# Nanobody variants against a TIGR01244 family phosphatase

Target, a TIGR01244 family phosphatase from Hyphomicrobiales: MDLKPLDDRVSVSGQVAPGEIGEIARRGFTTLICNRPDGEAPGQPRFEEIAEQAREAGMEAVFLPVTGATLGPAAARQFADAIGRSDGPVLAYCRTGTRSTALWTLSRLMEGDPKDRLRESTARAGYDMSGLLDNA

Starting nanobody, numbered sequentially along the chain: ELQLVESGGGLVQAGGSLTVSCAASGRAGIIIYMGWSRQAPGKERELVAGIYFIGETEYADTVKGRFTISRDNAKNTLYLQMNSLKPEDTAMYYCAAKTYTLSGRRSTYWGQGTQVTVSG

Predicted starting complex, target first:
Amino acid sequence: MDLKPLDDRVSVSGQVAPGEIGEIARRGFTTLICNRPDGEAPGQPRFEEIAEQAREAGMEAVFLPVTGATLGPAAARQFADAIGRSDGPVLAYCRTGTRSTALWTLSRLMEGDPKDRLRESTARAGYDMSGLLDNA
Amino acid sequence: ELQLVESGGGLVQAGGSLTVSCAASGRAGIIIYMGWSRQAPGKERELVAGIYFIGETEYADTVKGRFTISRDNAKNTLYLQMNSLKPEDTAMYYCAAKTYTLSGRRSTYWGQGTQVTVSG
């Protein structure tokens, strides 16, 4: 599994498998945020299955699904709130990590972080957020 | 203000291809979505295709399989590749961008349009 740190607290990834949850917990993550709606692809693990495995491994699981149409300031606020409630490091995932990274980026912009630093952090993680950042 | 400038329209024979583009410039908050709409004389403006900044696309049923929307983030430019053009595709094509301010207020910006005329 390929986890991409965005800052000291938040990492992102593509779809996690139920069998990976134990290792995620062993790496010290305390909250798993799912940004992917159920039913996007054949064979996609349901959030309910992921959440059961997360609970068994001692993590909280938060369902915060977004699509391109619903990704925006309200979802970013909910994302930031979930991170703020977490007792430790957070892993957020969607299909590729892009939606999760976009939520993080927007939440940090709303808190006043400089867009150049957000561009660098997301690019280092392998995500191009220039579409969000260039006109902000 | 965000400014949208379309180009690439013209006259093309039925069955032909054409690419229209839309260059975005200026500041208007966060661009979440860009898209193409079209308006034929006497008709209402209709959505043709759209792309969210995360790459998710949508298409009107009448253009699926023939039109492809894409965005070059480095150039801040939206493209619509139109293949297998039909006379009913004749319209003024408008670029639009949907934005949020950081306070969550939404705005929609429109370009002036570029004419596509399909003969035959």

Nothing here is assayed: all structures and effects on binding are model predictions.

## Round 1: I31→Y

I31→Y is likely neutral for binding relative to the starting design. In CDR1, isoleucine and tyrosine both rest against target N135. Elsewhere, binder F53 trades target L71 for G131, and binder Y100 reaches target L106. These shifts bring no clear advantage, and I31 stays.

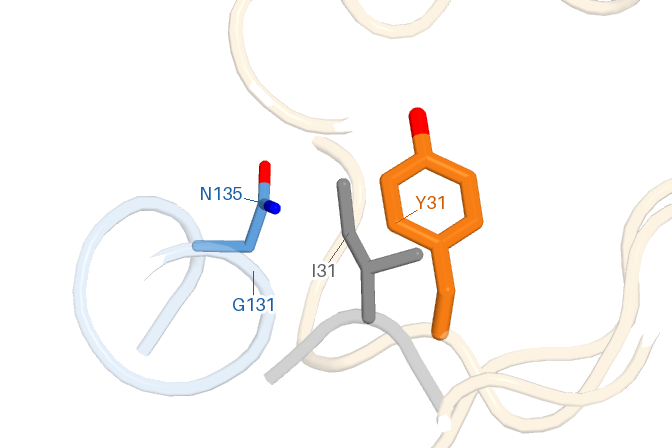
I31→Y beside target G131 and N135, with the old side chain gray, the new one orange and target residues blue. The close-ups each come from a single predicted structure, whose polar contacts are dashed; the text follows the consensus of the predictions, so the two can differ.

## Round 2: I30→W

For binding the target, I30→W presumably makes the nanobody far inferior to the best design so far. I30, in CDR1, sits against target L106 and L132, both helical leucines. With tryptophan, the binder can no longer be placed reliably. The large indole probably does not fit a hydrophobic patch that suits isoleucine.

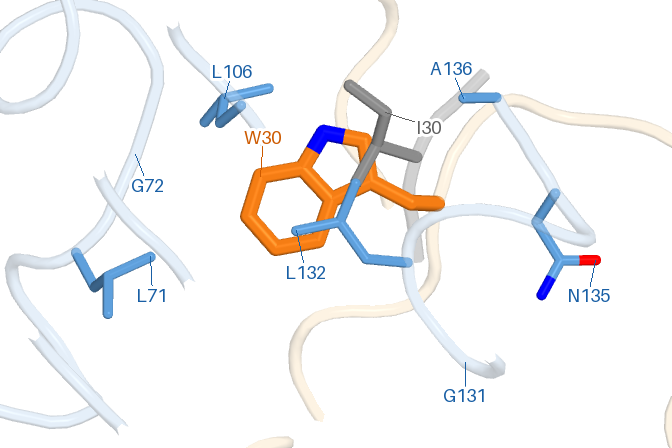
I30→W with target L71, L106, L132 and neighboring residues.

## Round 3: I31→H

With I31→H in place, the nanobody is predicted to bind worse. Histidine lies against target N135 just as isoleucine does, so the contacts leave the decline unexplained. Since tyrosine is tolerated, histidine's greater polarity seems a likelier cause than its ring.

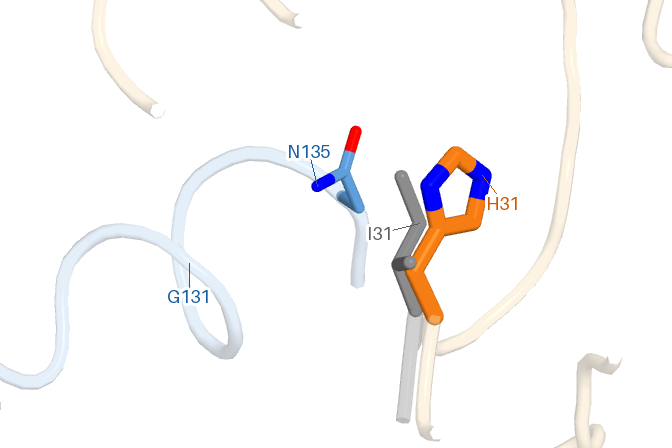
I31→H near target G131 and N135.

## Round 4: A28→L

A28→L is expected to be neutral for binding. Alanine at this CDR1 position only grazes target N135, while leucine settles against it. However, binder I31 loses its own contact with that asparagine, so one contact may simply replace another. The starting design remains the best so far.

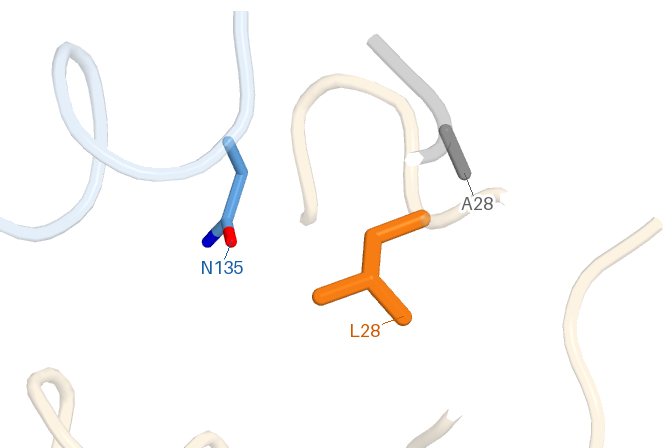
A28→L next to target N135.

## Round 5: E56→R

In predicted binding, E56→R leaves the nanobody far behind the best design so far. E56, in CDR2, hydrogen-bonds to the backbone of target loop residue G68, whereas the arginine variant has no dependable modelled placement. Glutamate can accept a hydrogen bond from a backbone amide. Arginine is a longer, positively charged donor and probably cannot take over that role.

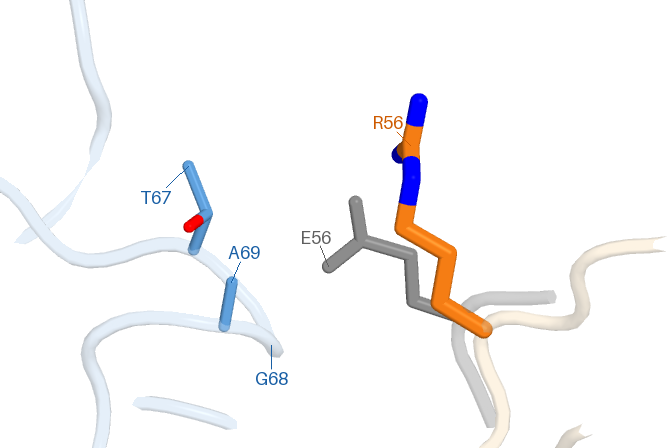
E56→R alongside target T67, G68 and A69.

## Round 6: Y52→W

Carrying Y52→W, the nanobody is expected to bind less well. Either ring at this CDR2 position covers target G68 and A69, and binder L102 even gains contact with target M110. The contacts do not account for the loss, although tryptophan may be harder to accommodate against this loop.

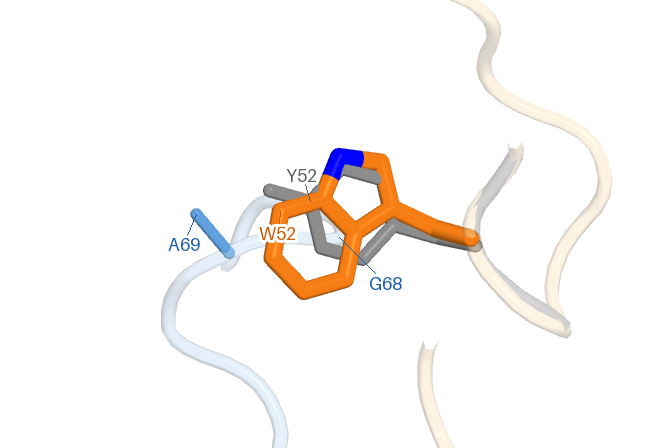
Y52→W with target G68 and A69.

## Round 7: F53→L/R106→Y

F53→L/R106→Y is predicted to benefit binding relative to the best design so far. In CDR2, F53 touches target L71, A102 and L132, while the smaller L53 lies against target G131 and L132. In CDR3, neither arginine nor tyrosine at position 106 holds a lasting target contact in this comparison.

Leucine may fit the helical surface better, and replacing a charged residue may help CDR3, but neither edit is tested alone, so neither can take the credit. Both are carried forward.

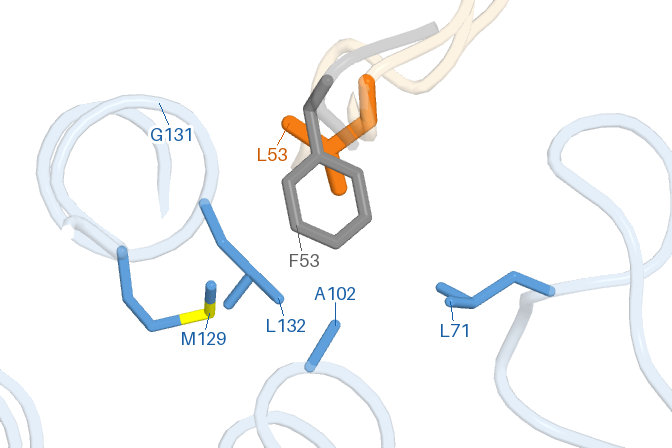
F53→L among target L71, A102, M129, G131 and L132.

## Round 8: I31→S

I31→S makes the nanobody inferior to the best design so far in modelled binding. In this background I31 has no persistent target contact, and serine has none either. Binder E56 is no longer close to the like-charged target E40, which should help if anything, so the contacts offer no explanation. A small polar residue may support the CDR1 conformation less well.

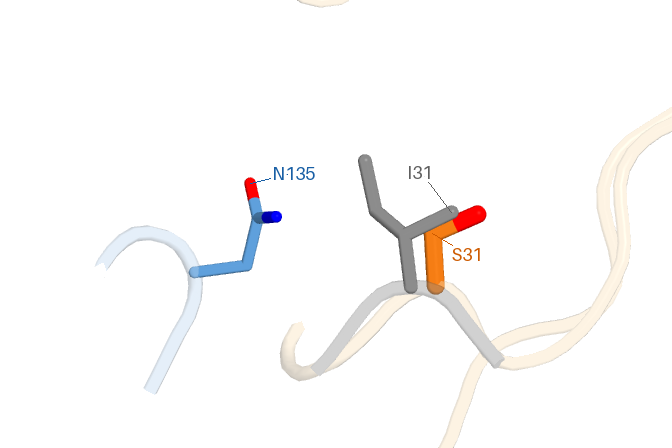
I31→S with target N135.

## Round 9: I54→D

With I54→D, the nanobody is predicted to bind far worse. I54, in CDR2, nestles against target loop residue G68 and helix residues T98 and R99. The aspartate variant yields no trustworthy bound arrangement. Despite the nearby target arginine, this site seems to need nonpolar bulk, and burying a carboxylate here would probably be costly.

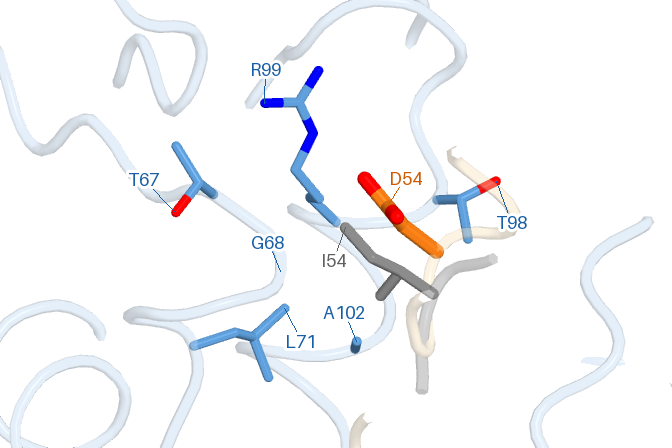
I54→D with target G68, T98, R99 and their neighbors.

## Round 10: Y100→L

Y100→L is likely detrimental to binding compared with the best design so far. The CDR3 tyrosine spans target G72 and P73, while leucine keeps only P73. A hydrogen bond gained between binder framework residue N76 and target N135 does not compensate. A flat ring probably covers the glycine and proline better than a branched chain does.

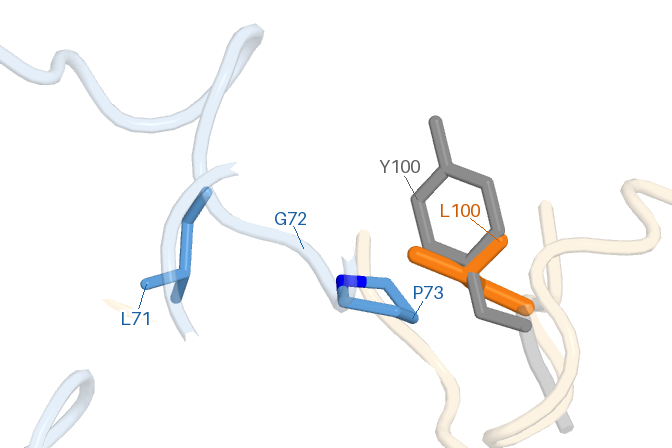
Y100→L beside target L71, G72 and P73.

## Round 11: I31→V

For binding, I31→V presumably leaves the nanobody on par with the best design so far. Valine brushes target N135, where isoleucine makes no consistent contact. Binder Y106 also meets target P73, and binder E56 is no longer near target E40.

With valine and tyrosine tolerated but histidine and serine disfavored, position 31 appears to depend more on hydrophobic character than on exact size. I31 is retained.

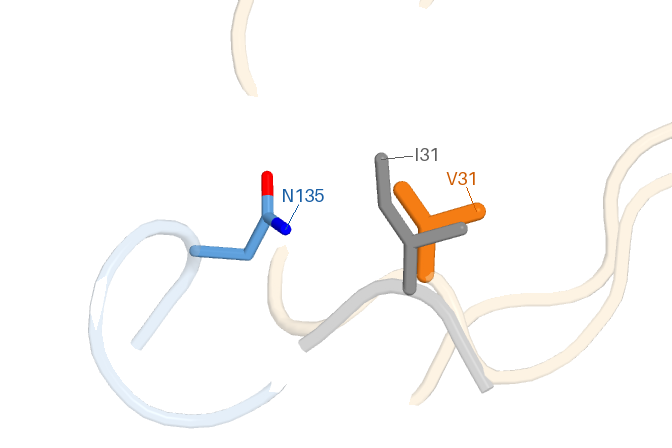
I31→V near target N135.

## Round 12: G29→Q

With G29→Q in place, computed binding is weaker. Both residues only skim target N135, but neighboring binder I30 loses its contact with target L132. Separating binder E56 from target E40 does not offset this. Glycine may allow a CDR1 backbone shape that keeps I30 seated.

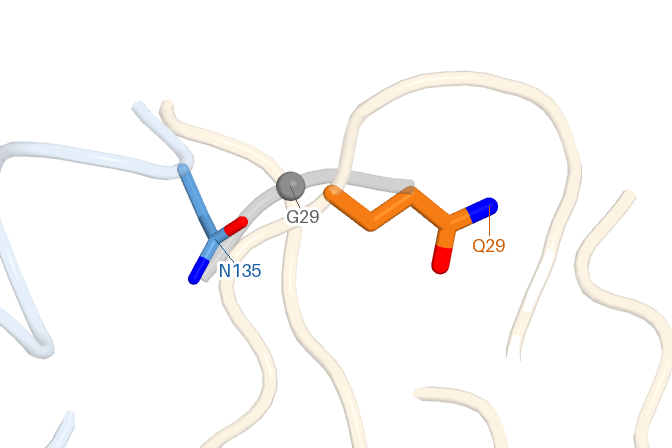
G29→Q next to target N135.

## Round 13: Y100→F

Y100→F is expected to be beneficial for binding. Phenylalanine preserves the contacts with target G72 and P73 and adds target L106. Meanwhile, binder I32 picks up target L71, and binder I54 loses target T98.

Removing the hydroxyl plausibly suits the ring to a nonpolar patch. Together with the leucine variant, this suggests that position 100 favors a side chain that is both aromatic and hydrophobic. F100 is carried forward.

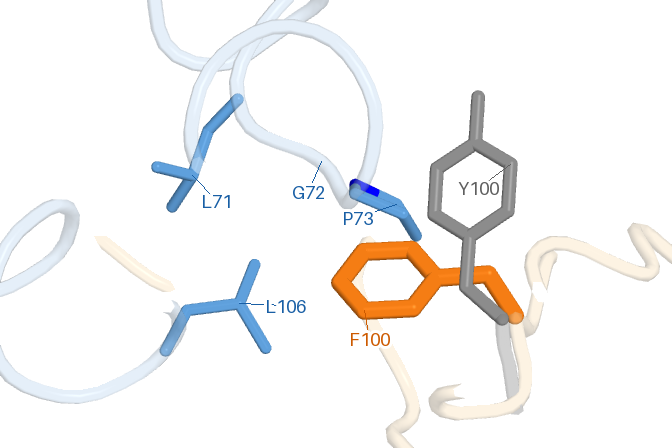
Y100→F with target L71, G72, P73 and L106.

## Round 14: Y106→I

In predicted binding, Y106→I puts the nanobody below the best design so far. Binder Y106 now leans on target P73, whereas isoleucine finds no stable partner. Binder I54 regains target T98, and binder I32 loses target L71. Aromatic rings often stack well on proline, which may explain the preference. Y106 stays.

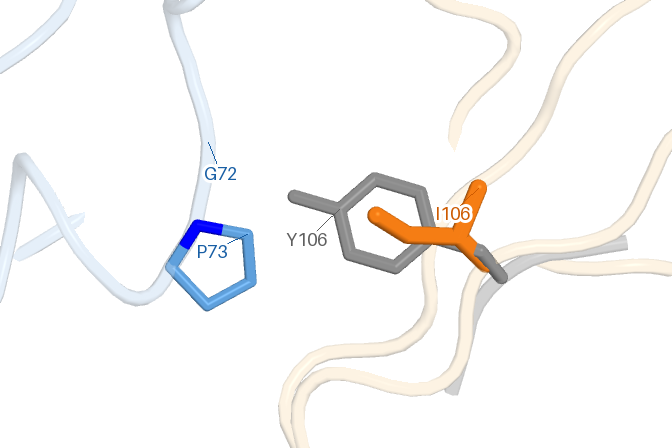
Y106→I near target G72 and P73.

## Round 15: I32→Y

With I32→Y in place, the nanobody is predicted to bind better. In CDR1, isoleucine rests on target L71, while tyrosine makes only glancing contact with target G68 and A69. These contacts do not explain the gain, though the ring might help organize the binder's own loops. The edit is kept.

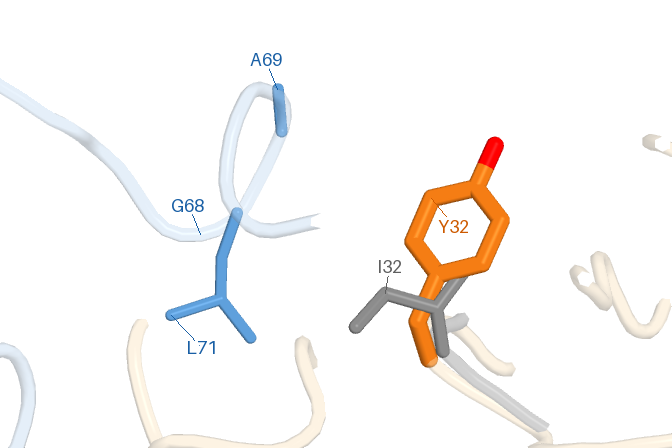
I32→Y with target G68, A69 and L71.

## The resulting design and the target's preferences

The best design overall carries I32→Y/F53→L/Y100→F/R106→Y. It is predicted to bind far better than the start, and its interface is modelled with confidence.

Its sequence: ELQLVESGGGLVQAGGSLTVSCAASGRAGIIYYMGWSRQAPGKERELVAGIYLIGETEYADTVKGRFTISRDNAKNTLYLQMNSLKPEDTAMYYCAAKTFTLSGRYSTYWGQGTQVTVSG

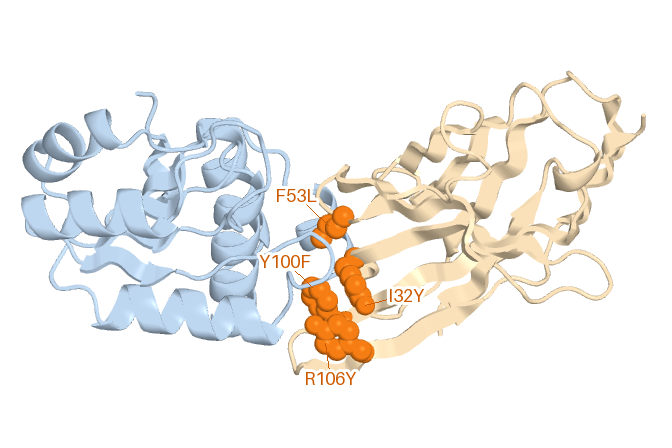
The whole final complex, with the target pale blue, the binder pale orange and side chains that differ from the start as orange spheres.

The predictions favor a largely hydrophobic interface. Aliphatic side chains suit binder positions 30, 53 and 54: I30 on target L132 and A136, L53 on target G131 and L132, and I54 on target G68, T98 and R99. The support for L53 comes only from a paired edit. In CDR3, binder F100 and Y106 bring aromatic rings to target P73, with F100 also reaching target G72 and L106. Binder L102, never varied, covers target L109 and M110.

At the target's G68–A69 loop, the models prefer tyrosine at binder position 52 and a hydrogen-bonding glutamate at 56. Binder N76, also unvaried, hydrogen-bonds to target N135. In CDR1, glycine at 29, a fairly hydrophobic residue at 31 and tyrosine at 32 are favored despite little direct contact.

The predictions weigh most heavily against tryptophan at binder position 30, aspartate at 54 and arginine at 56. They also disfavor glutamine at 29, histidine or serine at 31, tryptophan at 52, and aliphatic replacements for the rings at 100 and 106.